The most distinctive feature of this site was a tyrosine on a helix of the target, a broad aromatic ring with a polar hydroxyl at its tip. The target was a phage-barnase/EndoU/colicin E5/D-RelE-like nuclease 3 domain-containing protein from Methanolobus, and the binder was a minibinder of 79 residues.

Target sequence: MKDMDIYTFGKILSEIKIDDIEESDHFIDRDRVRLRMGIENLYVFINRNTPVAILKQSTGKFKVMYEYSKEYDLSIVFSVKQRNPLKLILVTCFKEYSKERIR
Starting binder sequence: QPPGFNLSLLRNANPERIRLAFFEQNGDSAWIRTREVPPERVDASFLALVDEAERLGAAGDYERMRRVADELEARIRAQ

Folding the sequences together gives this model.
Amino acid sequence: MKDMDIYTFGKILSEIKIDDIEESDHFIDRDRVRLRMGIENLYVFINRNTPVAILKQSTGKFKVMYEYSKEYDLSIVFSVKQRNPLKLILVTCFKEYSKERIR
Amino acid sequence: QPPGFNLSLLRNANPERIRLAFFEQNGDSAWIRTREVPPERVDASFLALVDEAERLGAAGDYERMRRVADELEARIRAQ
């Protein structure tokens, strides 16, 4: 897989369709219950919001951080499975305190 | 290696909002700031400036890109 930069990933994410996302077993088994949010809820959130940060964790793997509240970010980790056609794996999703991002 | 600065106009698949997004990249992380764009500000000349800013960022000409971005922000604030 070609090495994708953060800007390219950010643009891909801004144009994402729900059918482009596959749920990982970790997300299905753990995150959906803990967050009380399924893929449809996350897609609506992703579609309506712009990330405040994107971190490249490794080749094809990106942590995307959204402002969720004054105190919390929503972080979503994606892995790029392929580009043509586009498939992203939703690896995990979690809330974390935004003070780790702020100043 | 990612470029230092990029700019993009974002219209999501459900386009209730138009936003300019500035990507500030440092190594393996990017910070993103957005500015809401009133729809009445989005005309042909505005879109041409967005295209120019994206081209300049891709070419690594961050000085000129920033000047175009400042003009875009001024247009958003204008009455």

The poses and the binding outcomes below were all computed, not measured, and any of them could be mistaken.

That tyrosine was target Tyr7. In the starting model it met the binder's first strand, where Asn6 and Ser8 packed against it and Leu7 reached it with a backbone hydrogen bond, and also Phe23 on the second strand. The binder's third strand ran beside the target strand from Val52 to Lys56: Ala30 and Ile32 paired with it through their backbones, and Trp31 packed on target Ala53 and Arg101. Around the first turn, binder residues Asn12, Ala13 and Asn14 held target Asn47, while Arg17 and Arg19 bonded to the backbone of target Arg48. Each step below changed the parent sequence, meaning the best design up to that point.

Step 1. Shown here is the binder carrying p.Asp28Tyr/p.Ile32Phe, which was predicted to fall far below the parent sequence in binding the target. In the parent, the loop residue Asp28 made a backbone pairing with target Lys56, and Ile32 packed on target Pro51, Val52 and Ile54. The edited binder had no reliably placed interface, so no new contacts could be read. Both replacements were bulky aromatics, and crowding was a plausible cause, but the edits were not separated. The parent was kept.

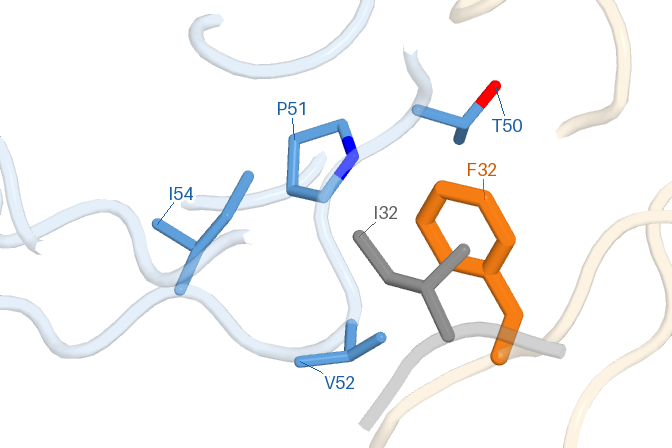
Close-up of p.Ile32Phe laid onto the earlier design's pose, with the old side chain in gray, the new one in orange and target residues Thr50, Pro51, Val52 and Ile54 in blue. Here and below, any dashes link polar atoms that lie close in one sampled model; only those that persist from model to model count as bonds in the text.

Step 2. Consider p.Asn6Leu/p.Ala30Pro, which was predicted to worsen binding by a large margin. Asn6 had packed on target Tyr7 from the first strand. Ala30, in the middle of the third, had packed on target Ile6 and paired with the backbone of target Ile54. Neither new residue could be placed with any certainty. Proline often disrupts strands, so it was the likelier suspect, though the pair left that unproven. The parent stayed in place.

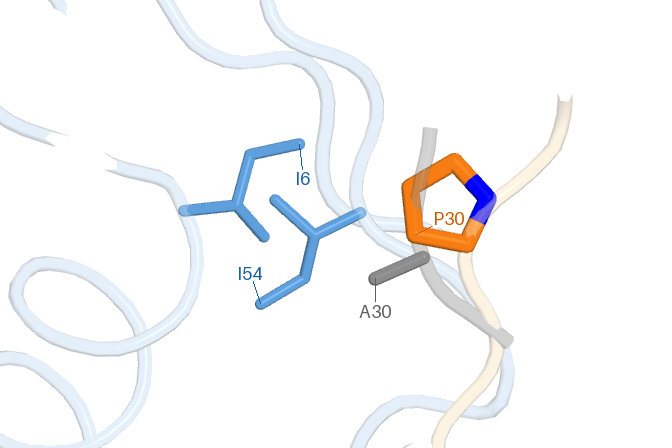
Close-up of p.Ala30Pro laid onto the earlier design's pose, with target residues Ile6 and Ile54.

Step 3. According to the prediction, p.Phe23Ser made the binder much worse at holding the target. Phe23 sat on the second strand, its ring packed on target Tyr7 and Gly10. With serine there, the model no longer settled on a dependable pose. Serine is small and polar, and it probably could not replace the greasy surface that the phenylalanine had laid against the helix. This was a single edit, so the loss belonged to position 23. The edit was dropped.

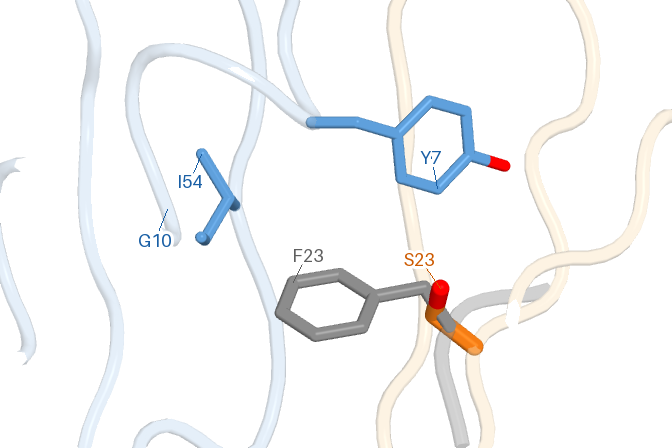
Close-up of p.Phe23Ser, with target residues Tyr7, Gly10 and Ile54.

Step 4. So here's the deal with the p.Asn14Val/p.Ala30Ser variant: it was predicted to bind the target far worse. Asn14, in the first turn, had given a backbone hydrogen bond to target Asn47, and Ala30 had its packing on target Ile6 and its pairing with target Ile54. After the edits, neither residue had a trustworthy position. Serine is only slightly larger than alanine but polar, which may have suited the contact with Ile6 poorly; valine in the turn could equally have been at fault. The parent was unchanged.

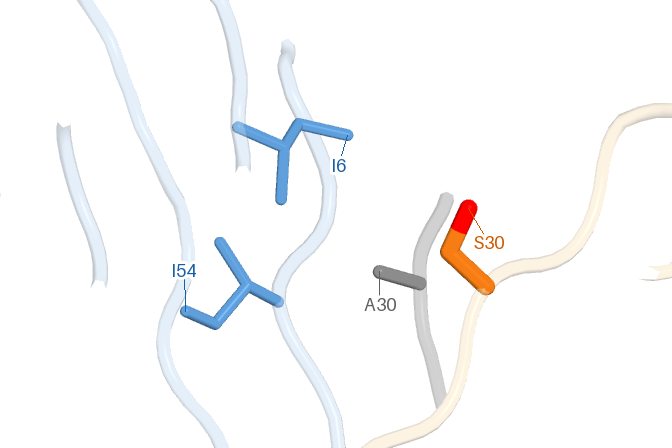
Close-up of p.Ala30Ser laid onto the earlier design's pose, with target residues Ile6 and Ile54.

Step 5. Benchmarked against the parent sequence, the p.Ser8Val variant was predicted to rank lower for binding. Here the pose held, so the contacts could be compared. Ser8 had packed on target Tyr7; Val8 packed on Tyr7 and also on target Lys11. Meanwhile the binder's Phe23 lost its own packing on Tyr7. The bulkier valine had perhaps gained its contact at the expense of the phenylalanine beside the same ring. The edit was not carried forward.

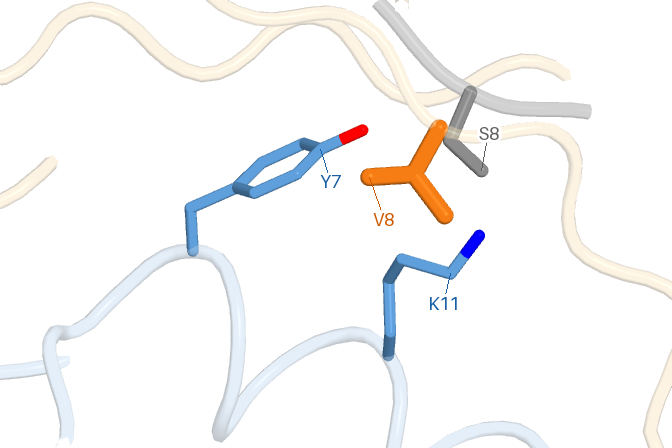
Close-up of p.Ser8Val, with target residues Tyr7 and Lys11.

Step 6. With p.Phe23Ser/p.Glu54Ile applied to the binder, binding was predicted to go down sharply. Phe23 again gave up its packing on target Tyr7 and Gly10. Glu54, on the binder's first helix, had come only marginally close to target Tyr7 and Lys11. The interface could not be modelled reliably with both changes present. Serine at 23 had already brought a large loss by itself, so it was enough to account for this one, and what isoleucine at 54 did remained hidden. The parent was retained.

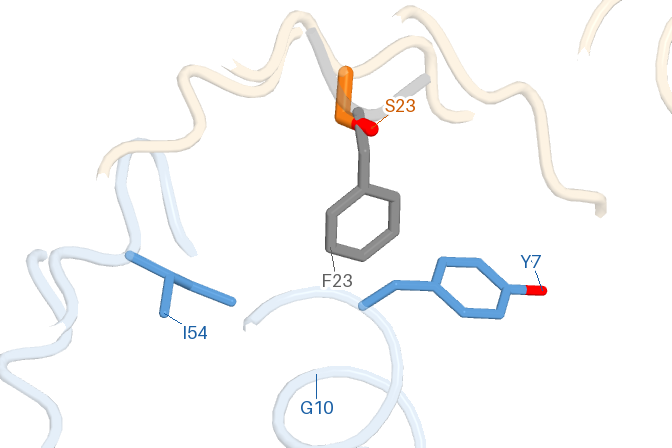
Close-up of p.Phe23Ser, with target residues Tyr7, Gly10 and Ile54.

Step 7. Shown here is the binder carrying p.Arg19Leu, which was predicted to match the parent sequence, more or less, in binding the target. Arg19 had looked busy: its side chain bonded to the backbone of target Arg48 and to target Thr50, and it packed on target Asn49. Leu19 kept only a faint touch on Thr50. Elsewhere the binder's Ala13 lost its backbone bond to target Asn47, while Glu54 formed a salt bridge with target Lys11. That new charge pairing may have offset some of the loss. With no gain to bank, the parent remained.

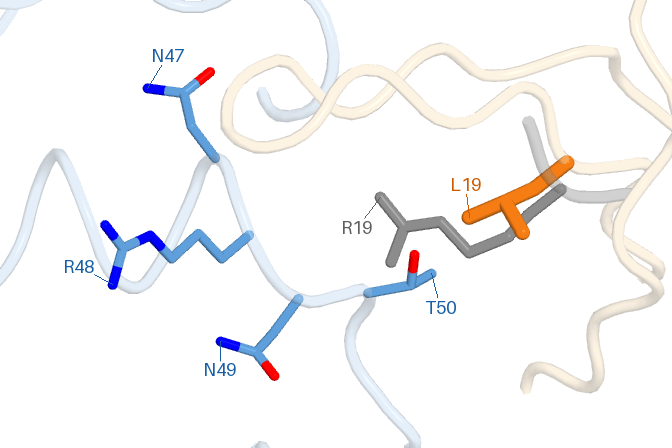
Close-up of p.Arg19Leu, with target residues Asn47, Arg48, Asn49 and Thr50.

Step 8. Consider p.Asp28Asn/p.Ala30Lys, which was predicted to worsen binding severely. Asp28 had paired with target Lys56 through its backbone, and Ala30 with target Ile54, while also packing on target Ile6. Neither replacement took up a position the model could support. Lysine is long and charged, a poor match for a place where alanine had met an isoleucine, but the change at 28 came with it and the two could not be told apart. The parent stood.

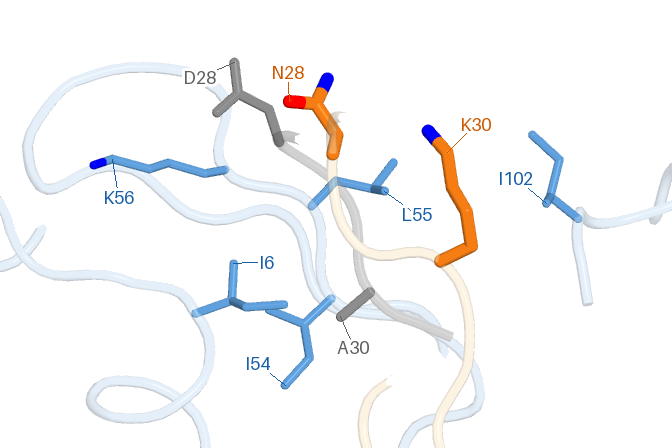
Close-up of p.Ala30Lys and p.Asp28Asn, with target residues Ile6, Ile54, Leu55, Lys56 and Ile102.

Step 9. According to the prediction, p.Glu16Arg made the binder worse at holding the target. Position 16, in the first turn, had no lasting contact with the target before or after. The whole pose moved, however. Phe23 picked up packing on target Ile54, Ile32 on target Ala53 and Met65 on target Tyr7, while Asn12 and Ala13 let go of target Asn47. The lost grip on Asn47 fitted the outcome, but why a charge reversal here should shift the pose was not clear from the contacts. The edit was left out.

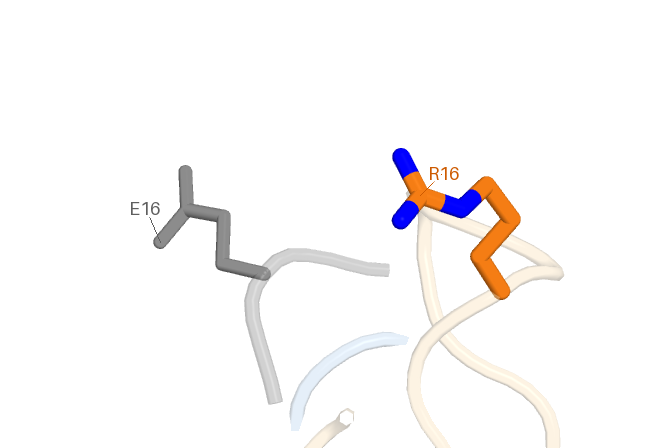
Close-up of p.Glu16Arg, with the old binder laid onto the new pose and no target residue near enough to be drawn.

Step 10. So here's the deal with the p.Phe5Tyr variant: it was predicted to bind the target better. Residue 5 lay near the start of the first strand and made no steady contact with the target, either as phenylalanine or as tyrosine. The edit kept the aromatic ring and added a hydroxyl. Nothing in the interface explained the gain; an effect within the binder itself was possible but not shown. The edit was accepted, and Tyr5 became part of the parent sequence.

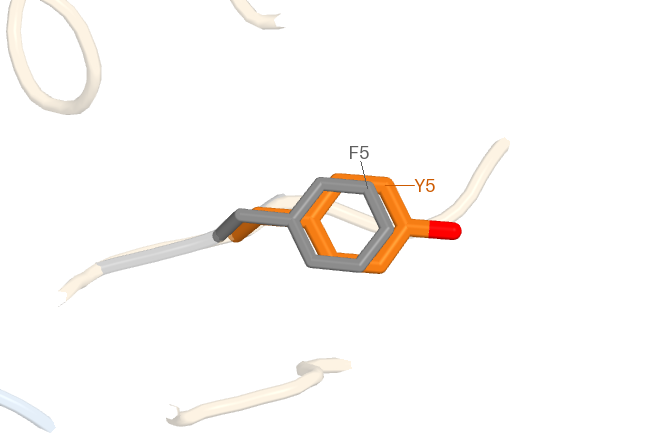
Close-up of p.Phe5Tyr, with no target residue near enough to be drawn.

Step 11. Benchmarked against the new parent sequence, the p.Ile32Val variant was predicted to rank far lower for binding. Ile32 had packed on target Pro51 and Ile54 and paired with the backbone of target Val52. Val32 kept that pairing and packed on Val52 and Ile54, but its contact with Pro51 was gone. Valine is one carbon smaller, which probably left it short of the proline. The parent, with Tyr5, was kept.

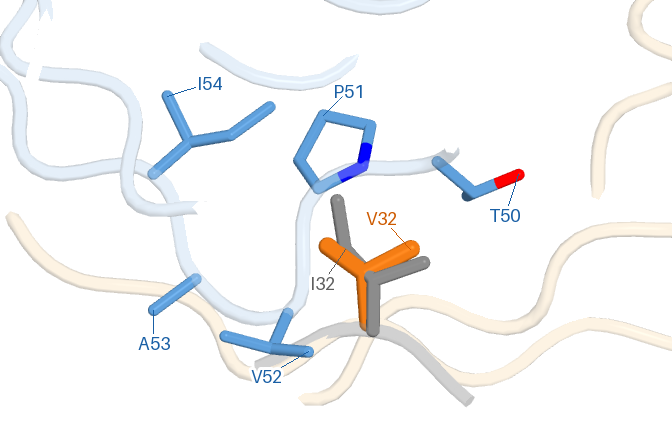
Close-up of p.Ile32Val, with target residues Thr50, Pro51, Val52, Ala53 and Ile54.

Step 12. With p.Ile32Gln applied to the binder, binding was predicted to go down by a large amount. The parent's isoleucine had filled the space by target Pro51 and Ile54, with its backbone paired to target Val52. Glutamine is of similar length but ends in a polar amide, and the model could not place it securely. A polar group among such nonpolar neighbors was the likely problem. The parent did not change.

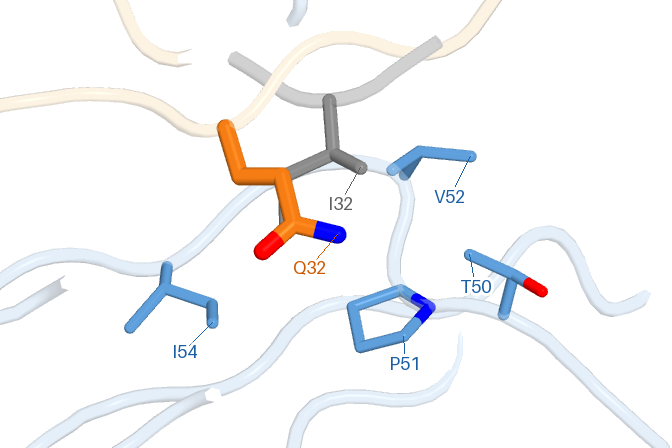
Close-up of p.Ile32Gln, with target residues Thr50, Pro51, Val52 and Ile54.

Step 13. Shown here is the binder carrying p.Gly4Arg/p.Glu24Arg, which was predicted to outperform the parent sequence in binding the target. Residue 4 lay on the first strand and residue 24 on the second, and neither had a steady contact with the target before or after the change. Together the edits made the binder more positive. The contacts did not say why that helped, nor which arginine mattered. Both were carried forward, alongside Tyr5.

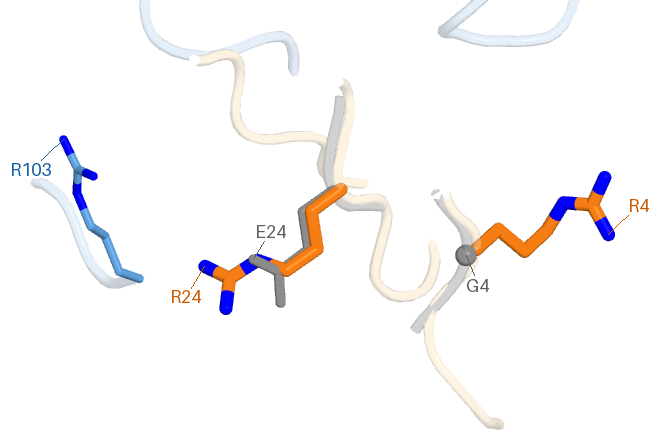
Close-up of p.Glu24Arg and p.Gly4Arg, with target residue Arg103.

Step 14. Consider p.Leu7Phe/p.Ile32Val, which was predicted to worsen binding. Phe7 kept the backbone hydrogen bond to target Tyr7 that Leu7 had made. Val32 kept its pairing with target Val52 and its packing on target Ile54, but again lost target Pro51. The binder's Leu10 gained packing on target Lys11. The shortened side chain at 32 was the probable weak point, given its earlier result alone. The parent was retained.

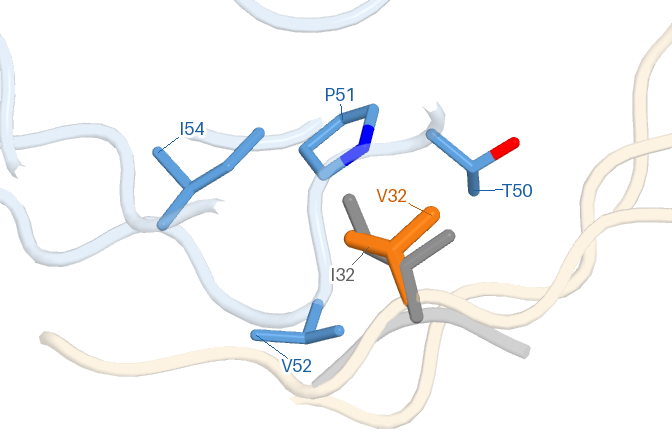
Close-up of p.Ile32Val, with target residues Thr50, Pro51, Val52 and Ile54.

Step 15. According to the prediction, p.Asp28Glu/p.Ile32Val made the binder worse at holding the target. Glu28 preserved the backbone pairing with target Lys56 and added packing on that same lysine. Val32 once more missed target Pro51. Leu10 reached target Lys11, Arg19 bonded to the backbone of target Asn49 and Thr34 bonded to target Thr50, while Pro15 came away from target Arg48. The several new contacts evidently did not make up for what was lost. Neither edit was kept.

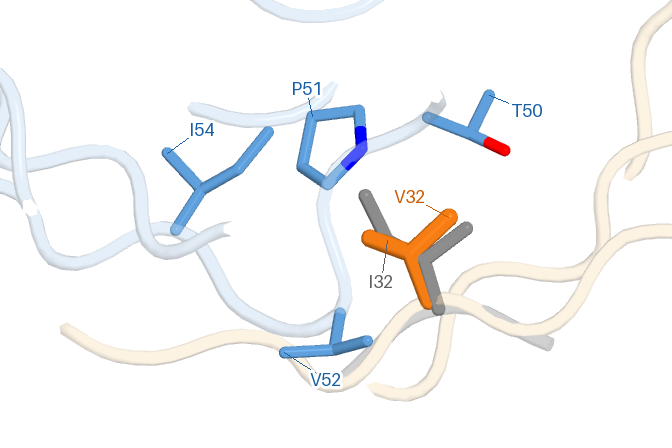
Close-up of p.Ile32Val, with target residues Thr50, Pro51, Val52 and Ile54.

Step 16. So here's the deal with the p.Leu7Phe variant: it was predicted to bind the target about the same. The contact at this position was a backbone hydrogen bond to target Tyr7, and it survived the change, which probably explained why a larger side chain mattered so little. Asn12 gained a bond to the backbone of target Ser14, Ser29 packed on target Leu55 and Glu54 bonded to Tyr7, while Pro15 lost target Arg48. The parent kept its leucine.

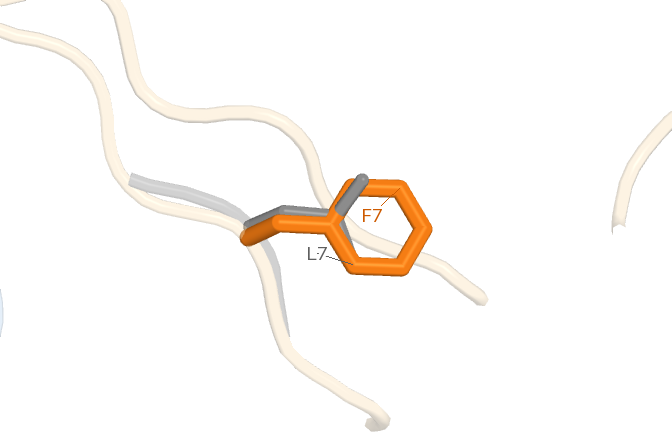
Close-up of p.Leu7Phe, with no target residue near enough to be drawn.

Step 17. Benchmarked against the parent sequence, the p.Ile32Val variant was predicted to rank far lower for binding. This was the edit of step 11, now tried with Arg4 and Arg24 in place. The backbone pairing with target Val52 and the packing on target Ile54 persisted, and the contact with target Pro51 was missing as before. The binder's Asn14 and Pro15 also lost their holds on target Asn47 and Arg48. The smaller side chain again offered the simplest explanation. The parent stayed.

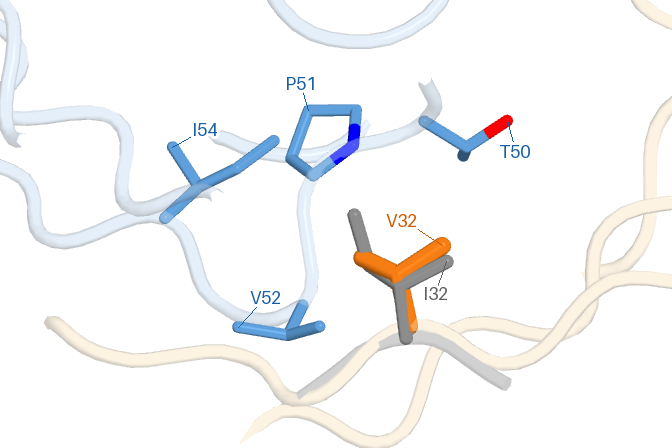
Close-up of p.Ile32Val, with target residues Thr50, Pro51, Val52 and Ile54.

Step 18. With p.Phe23Tyr applied to the binder, binding was predicted to go down. Phe23 had packed on target Tyr7 and Gly10; Tyr23 still packed on Tyr7 but no longer on Gly10. The ring remained, so the added hydroxyl was the only chemical difference, and its polarity probably sat badly against that part of the helix. The edit was set aside.

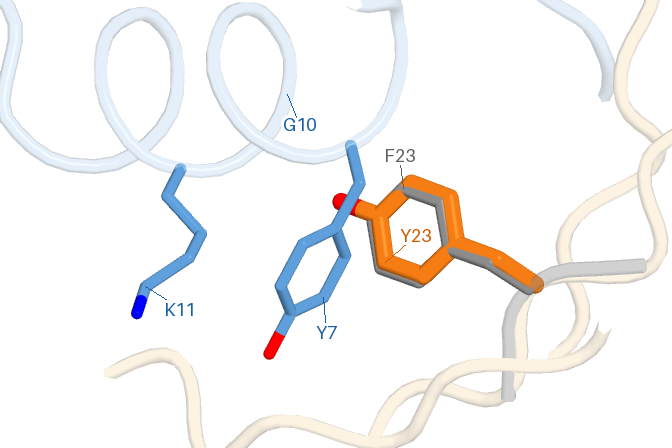
Close-up of p.Phe23Tyr, with target residues Tyr7, Gly10 and Lys11.

Step 19. Shown here is the binder carrying p.Arg35Tyr, which was predicted to fall far below the parent sequence in binding the target. Residue 35, near the end of the third strand, made no steady contact in either form. Even so, Ser8 lost its packing on target Tyr7, and Asn12 lost both its bond to the backbone of target Asn47 and its packing there. New packing by Asp28 on target Lys56 and by Ile32 on target Val52 did not compensate. The contacts showed what was lost, but not how residue 35 caused it. The parent was left as it was.

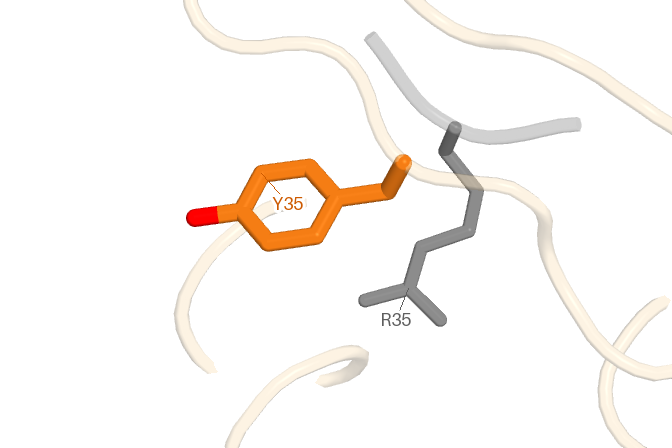
Close-up of p.Arg35Tyr, with no target residue near enough to be drawn.

The best design overall was therefore the one from step 13, the starting binder with p.Gly4Arg/p.Phe5Tyr/p.Glu24Arg. It was predicted to bind far better than the start, with a clearly resolved modelled interface.

Final binder sequence: QPPRYNLSLLRNANPERIRLAFFRQNGDSAWIRTREVPPERVDASFLALVDEAERLGAAGDYERMRRVADELEARIRAQ

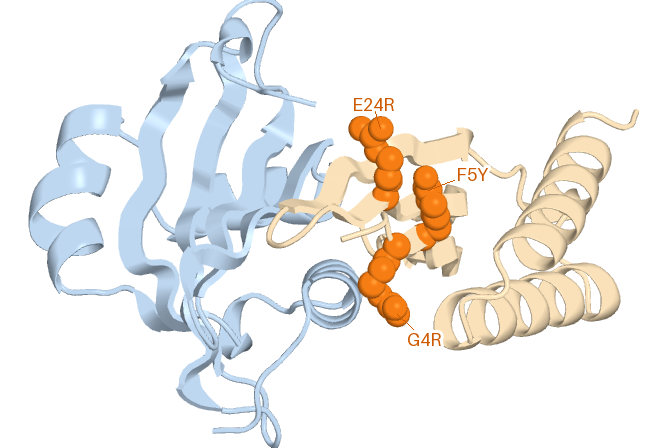
The whole final complex, with the target in pale blue, the binder in pale orange and the side chains that differ from the start as orange spheres.

Taken together, the predictions favored a binder that laid a nonpolar aromatic on target Tyr7 and Gly10: phenylalanine at 23 did this, and both serine and tyrosine there lost ground. They favored a full-sized isoleucine at 32, touching target Pro51 and Ile54, since valine and glutamine each did far worse alone. Beside Tyr7, small Ser8 was preferred to valine. Alanine at 30, against target Ile6, looked worth keeping, because proline, serine and lysine all accompanied large losses, though each came with a second edit. The same doubt applied to Asp28, whose replacements were never tried alone.

Asn12 was never edited, but its hold on target Asn47 disappeared in two losing variants, p.Glu16Arg and p.Arg35Tyr, so the predictions favored protecting it and leaving those two outlying positions alone. Position 7, which worked through its backbone, accepted phenylalanine, and position 19 accepted leucine despite the contacts it gave up. The gains came from residues without steady target contacts: tyrosine at 5, and the arginines at 4 and 24 as a pair. What the predictions advised against was polarity at 23 or 32, a shortened side chain at 32, and extra bulk at 8.